The target is a putative transcription regulator with an HTH domain, from Acidobacteriota.

Target sequence: MEKMAVKAINKAAYGRLLLRTLPCLIETEEENGRVVAFLEKLDTRGDLTAEEEKLAELLTLLVRQFEDTHYQLGEASPVEALRAFMEFRSLRQRDLIPVFGASSVVSDVLNGKRSISKTHARKLAEFFHASISHFI

Starting nanobody, numbered sequentially along the chain: EVQLVESGGGVVQPGGSLRLSCAASGSTSGILWMAWYRQAPGKQRELVALILRSGLILSADSVKGRFTISRVNAKDTVYLQMNSLRPEDTALYYCYMYQKRGSNYLEYWGQGTLVTVSS

All structures and binding effects described here are computed predictions, not measurements.

## Position 32

Q: What does L32V do in the binder's CDR1?

A: It is predicted to improve binding and becomes the running best. Valine packs against target Glu80, as leucine did, but the pose shifts, moving binder Leu52 from target Ala84 to Ala76. The shorter side chain may let the loops settle differently.

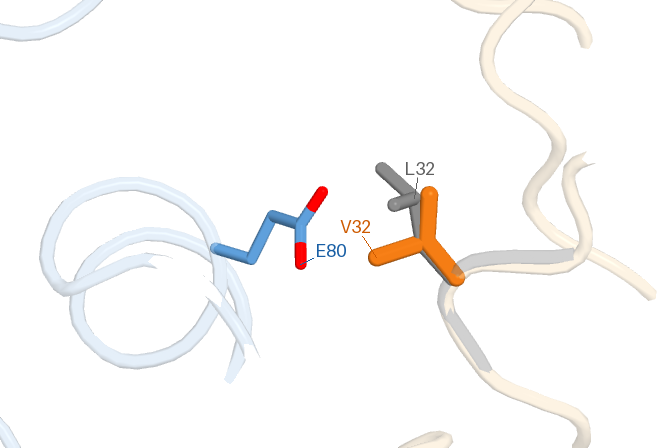
L32V beside Glu80, with the old side chain gray, the new one orange and target residues blue. Dashes in these pictures mark polar contacts in a single prediction; some don't hold up in repeat predictions, and the text doesn't count them.

## Positions 33, 54 and 107

Q: How does W33F+S54N+E107K, spanning all three CDRs, compare?

A: This mutant is expected to be a much stronger binder, and all three replacements are kept. Phe33 retains tryptophan's packing on target Ala84 and Glu87 but loses Arg83. Asn54 adds target Glu75 to serine's contact with Ala76, while position 107 has no steady contact before or after. The pose shifts, and binder Leu50 and Tyr96 gain contacts with Glu87. The credit cannot be divided.

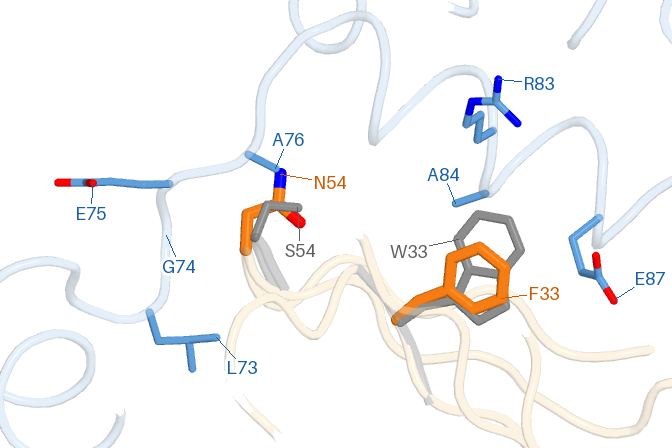
W33F and S54N with target Glu75, Ala76, Arg83, Ala84 and Glu87.

## Positions 54, 98 and 107

Q: What follows from N54S+Y98D+K107Q?

A: Predicted binding is about the same, so the running best stays. In CDR3, Asp98 trades tyrosine's hydrogen bond and packing with target Arg83 for a salt bridge, and Gln107 grazes that arginine. Ser54 loses target Glu75 and only brushes Ala76, and binder Tyr96 loses its hydrogen bond to Glu87. Gains and losses may cancel.

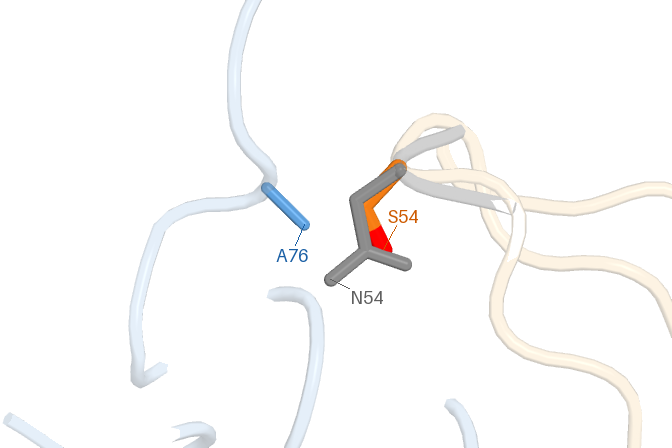
N54S beside target Ala76.

## Positions 98 and 105

Q: How does CDR3 take Y98N+Y105H?

A: The pair is predicted to impair binding greatly and is dropped. Both tyrosines lay against target Arg83. His105 still does, adding a hydrogen bond, but Asn98 makes no steady contact. Losing that hold on the arginine is a plausible cause, though neither replacement is tested alone.

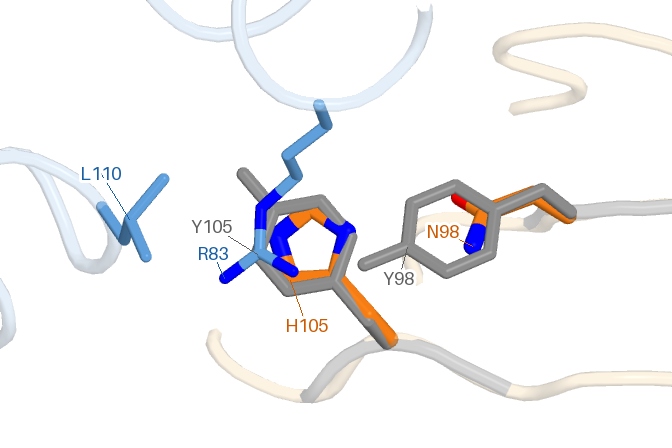
Y98N and Y105H with target Arg83 and Leu110.

## Positions 28, 50 and 58

Q: What about T28D+L50Y+L58F?

A: A much weaker binder is expected, and the mutant cannot be placed reliably on the target. Thr28 had no steady contact, but in CDR2, Leu50 lay against target Ala84 and Glu87, and Leu58 against Phe85 and Phe88. Aromatic rings may be too bulky there.

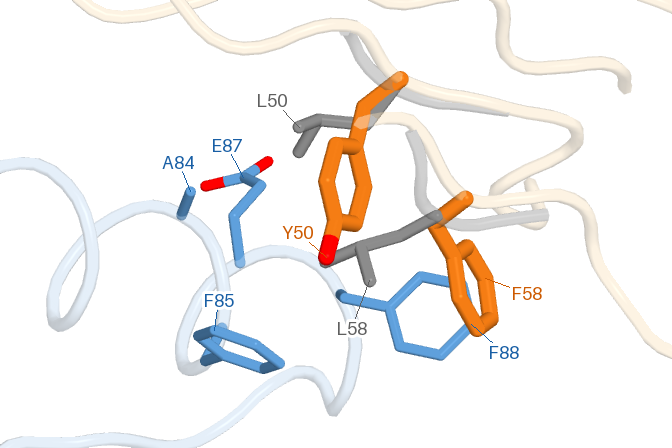
L50Y and L58F with target Ala84, Phe85, Glu87 and Phe88.

## Position 33

Q: What happens with F33N alone?

A: It is predicted to impair binding severely, leaving no trustworthy pose. The phenylalanine covered target Ala84 and Glu87, and a small polar amide probably cannot replace that broad nonpolar face.

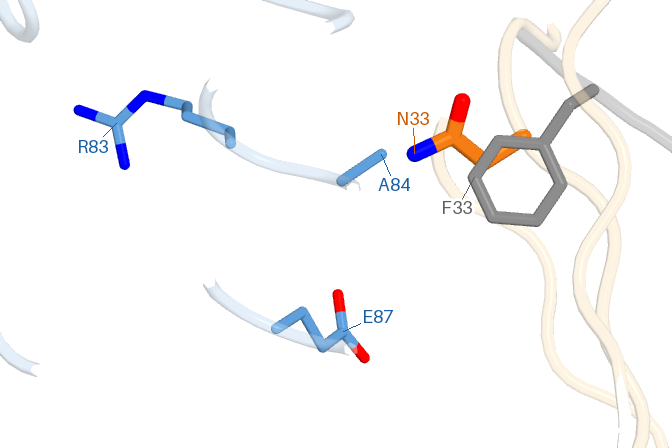
F33N with target Arg83, Ala84 and Glu87.

## Position 58

Q: How does L58E fare in CDR2?

A: It is expected to be a far weaker binder. Leucine touched target Phe85 and Phe88, whereas glutamate keeps only Phe85. The pose shifts, and despite new contacts elsewhere, the binder's framework residues Tyr37 and Leu47 lose target Glu87. A charge likely suits this aromatic patch poorly.

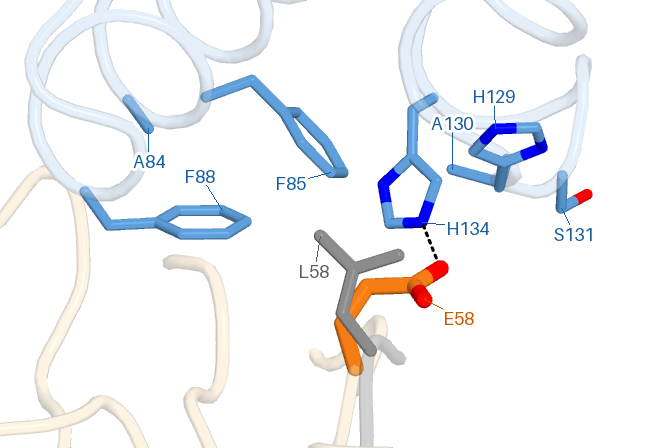
L58E with target Ala84, Phe85, Phe88 and His134.

## Positions 33, 50 and 58

Q: And F33Y+L50Q+L58D?

A: Together they are predicted to impair binding sharply, and no dependable pose emerges. All three add polarity where the binder packed against target Ala84, Phe85, Glu87 and Phe88. Asp58 echoes the acid just tried, so the result says little about Tyr33 or Gln50 individually.

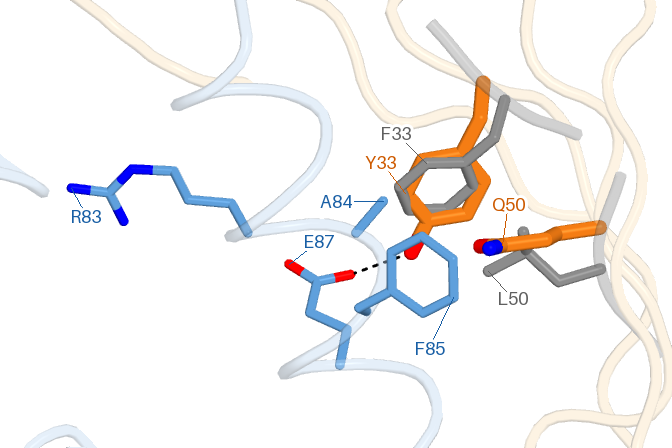
F33Y and L50Q with target Arg83, Ala84, Phe85 and Glu87.

## Positions 53 and 103

Q: What does R53K+S103D bring to CDR2 and CDR3?

A: The pair is predicted to improve binding and joins the running best. Lys53 preserves arginine's salt bridge to target Glu80 and its contact with Ala76, and adds packing on Glu75 and Glu80. Position 103 has no steady contact either way. In the binder's framework, Ser17 and Gln81 gain hydrogen bonds to target Glu53, and Tyr79 meets Asp43. Lysine's fit may help, but it is not tested separately.

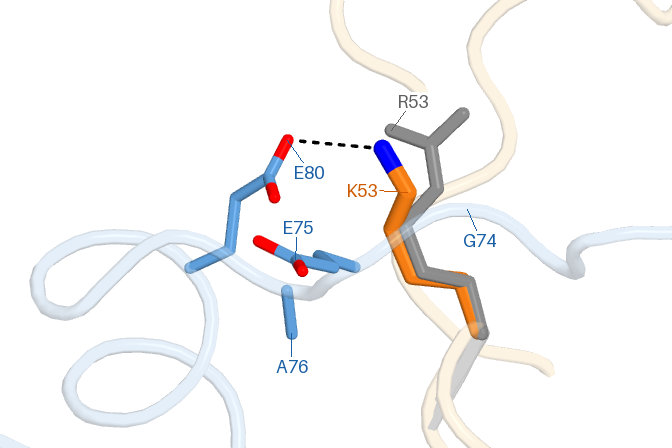
R53K with target Gly74, Glu75, Ala76 and Glu80.

## Positions 52 and 105

Q: Where does L52N+Y105N lead?

A: It leads to a much weaker predicted binder with no reliable placement. Leu52 in CDR2 rested on target Ala76 and Ala81, and Tyr105 in CDR3 on Arg83. Asparagine offers less nonpolar surface at both sites, and either loss could be responsible.

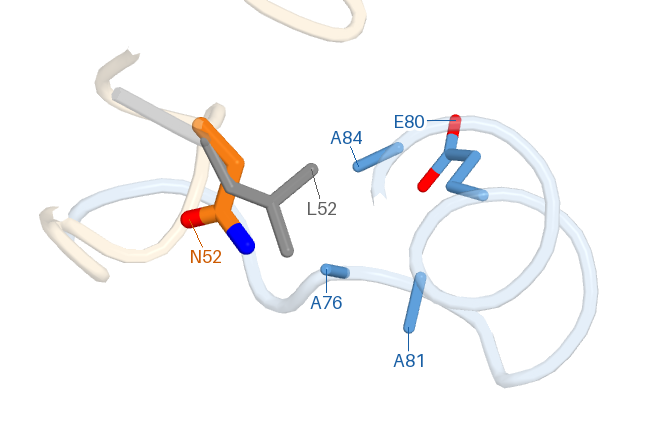
L52N with target Ala76, Glu80, Ala81 and Ala84.

## Positions 51 and 56

Q: How does CDR2 respond to I51L+L56R?

A: This mutant is predicted to impair binding greatly. Position 51 makes no steady contact in either form. Arg56 keeps leucine's packing on target His134 and adds a hydrogen bond to it, but loses Phe85. Binder Leu50 also loses target Glu87. Nonpolar packing may matter more here than the new bond, although position 51 could affect the loop's shape.

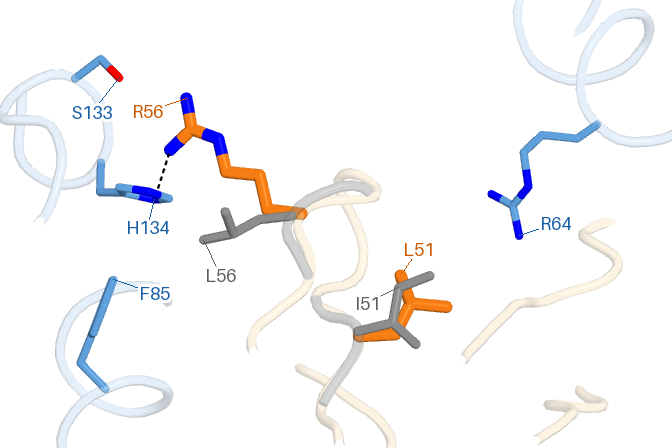
I51L and L56R with target Arg64, Phe85, Ser133 and His134.

## Positions 33 and 56

Q: What is the effect of F33V+L56V?

A: A far weaker binder is expected, and its pose is uncertain. Valine is still hydrophobic, but may be too short to reach target Ala84 and Glu87 from position 33, or Phe85 and His134 from position 56.

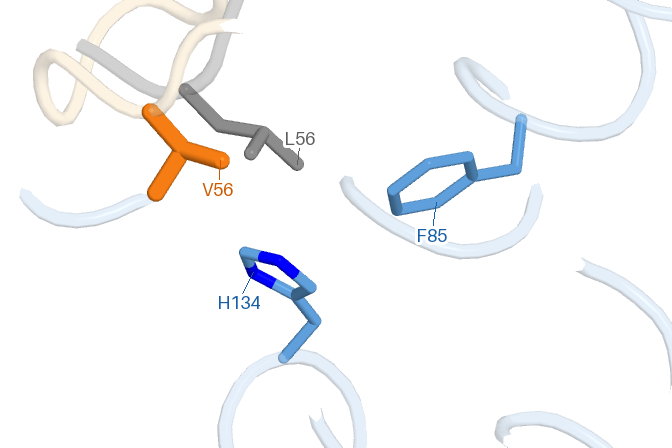
L56V with target Phe85 and His134.

## Positions 59 and 96

Q: What comes of S59R+Y96F?

A: It is predicted to impair binding, so neither replacement is kept. Position 59 only grazes target Phe88 before and after. Phe96 still packs on target Glu87 but lacks the hydroxyl that hydrogen-bonded to it. The pose shifts, and binder Ser17, Arg19 and Leu50 lose contacts. That bond also vanished in an earlier mutant with no predicted cost, so it may not be the cause.

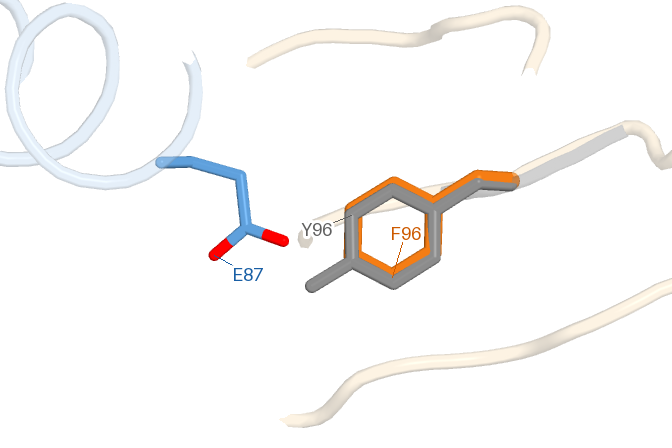
Y96F beside target Glu87.

## Positions 30, 53 and 58

Q: How does G30R+K53S+L58I compare?

A: It is expected to be a much weaker binder. Arg30, replacing a glycine with no steady contact, takes over the salt bridge to target Glu80. Ser53 gives up Glu75, Ala76 and Glu80 and touches only Gly74, while Ile58 keeps both target phenylalanines. Binder Tyr37, Leu50 and Tyr96 lose contacts with Glu87, though Tyr98 and Lys107 gain some. Relocating the charge apparently fails to offset the losses.

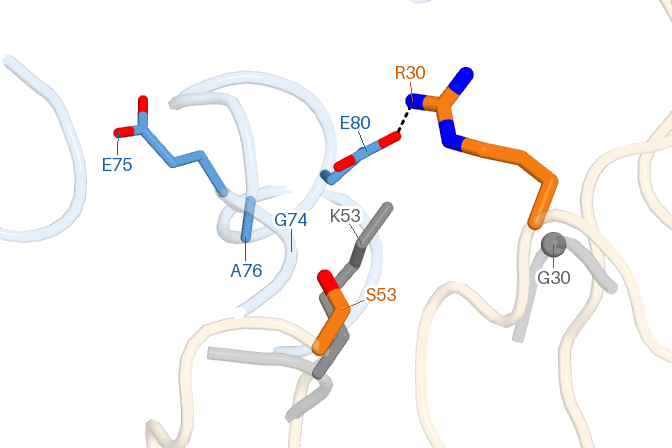
G30R and K53S with target Gly74, Glu75, Ala76 and Glu80.

## Position 98

Q: What does Y98D do by itself?

A: It is predicted to improve binding and is carried forward. A salt bridge to target Arg83 replaces tyrosine's hydrogen bond and packing, and binder Phe33 now reaches Arg83 too. Charge probably matters, since the similarly sized but neutral asparagine made no steady contact. In the earlier mutant containing Y98D, the other replacements or the different background may have hidden the benefit.

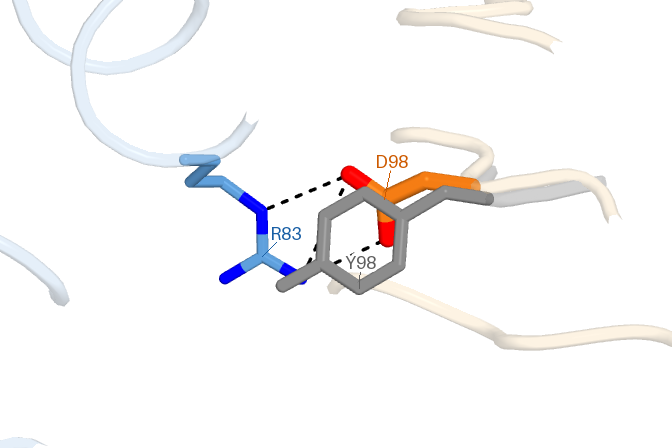
Y98D beside target Arg83.

## Positions 52 and 96

Q: What does L52I+Y96W change?

A: Expected binding is essentially unchanged, and the running best stands. Ile52 keeps target Ala76 and exchanges Ala81 for Glu80 and Ala84. Trp96 packs on target Glu87 without tyrosine's hydrogen bond. Binder Asn54 gains contacts with target Asp68 and Leu73, while Phe33, Leu47 and Leu50 each lose one. These changes seem to balance.

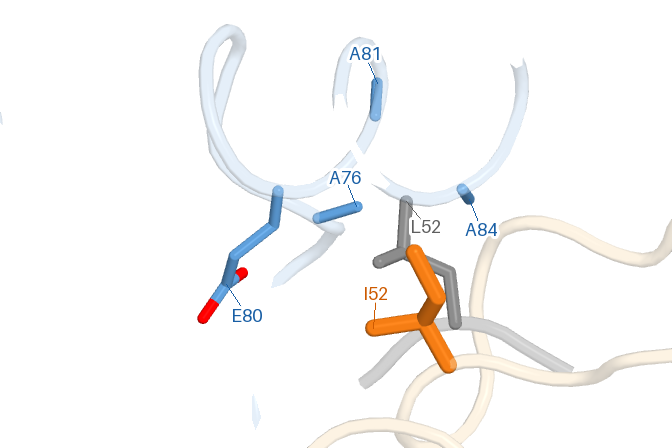
L52I with target Ala76, Glu80, Ala81 and Ala84.

## What the predictions favor

The best design carries L32V+W33F+R53K+S54N+Y98D+S103D+E107K. It has a confidently modelled interface and is expected to be a much stronger binder than the starting nanobody.

Final sequence: EVQLVESGGGVVQPGGSLRLSCAASGSTSGIVFMAWYRQAPGKQRELVALILKNGLILSADSVKGRFTISRVNAKDTVYLQMNSLRPEDTALYYCYMDQKRGDNYLKYWGQGTLVTVSS

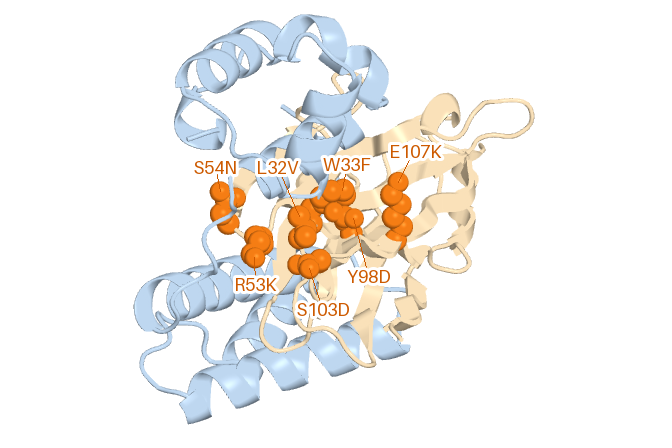
The final complex, with the target pale blue, the binder pale orange and side chains that differ from the start as orange spheres.

The predictions favor nonpolar cover for the target helix running from Glu80 to Phe88. The binder supplies it with a compact valine at 32, phenylalanine at 33, and leucines at 47, 50, 52, 56 and 58. Single replacements support Val32, Phe33 and Leu58 most directly.

Around that patch, they favor matched charges and aromatic packing. Binder Lys53 pairs with target Glu80, binder Asp98 and Tyr105 hold Arg83, and binder Tyr37 and Tyr96 hydrogen-bond to Glu87. Framework residues, including Arg19, Asn73, Lys75, Tyr79 and Gln81, form a second contact area on the target between Val36 and Glu67, though none was varied.

The clearest things to avoid are a small polar residue at binder position 33 and an acid at 58. On evidence from combined replacements only, the predictions also disfavor bulky rings at 50 and 58, polar residues at 50, 52 and 56, and shorter side chains at 53, 56 and 105.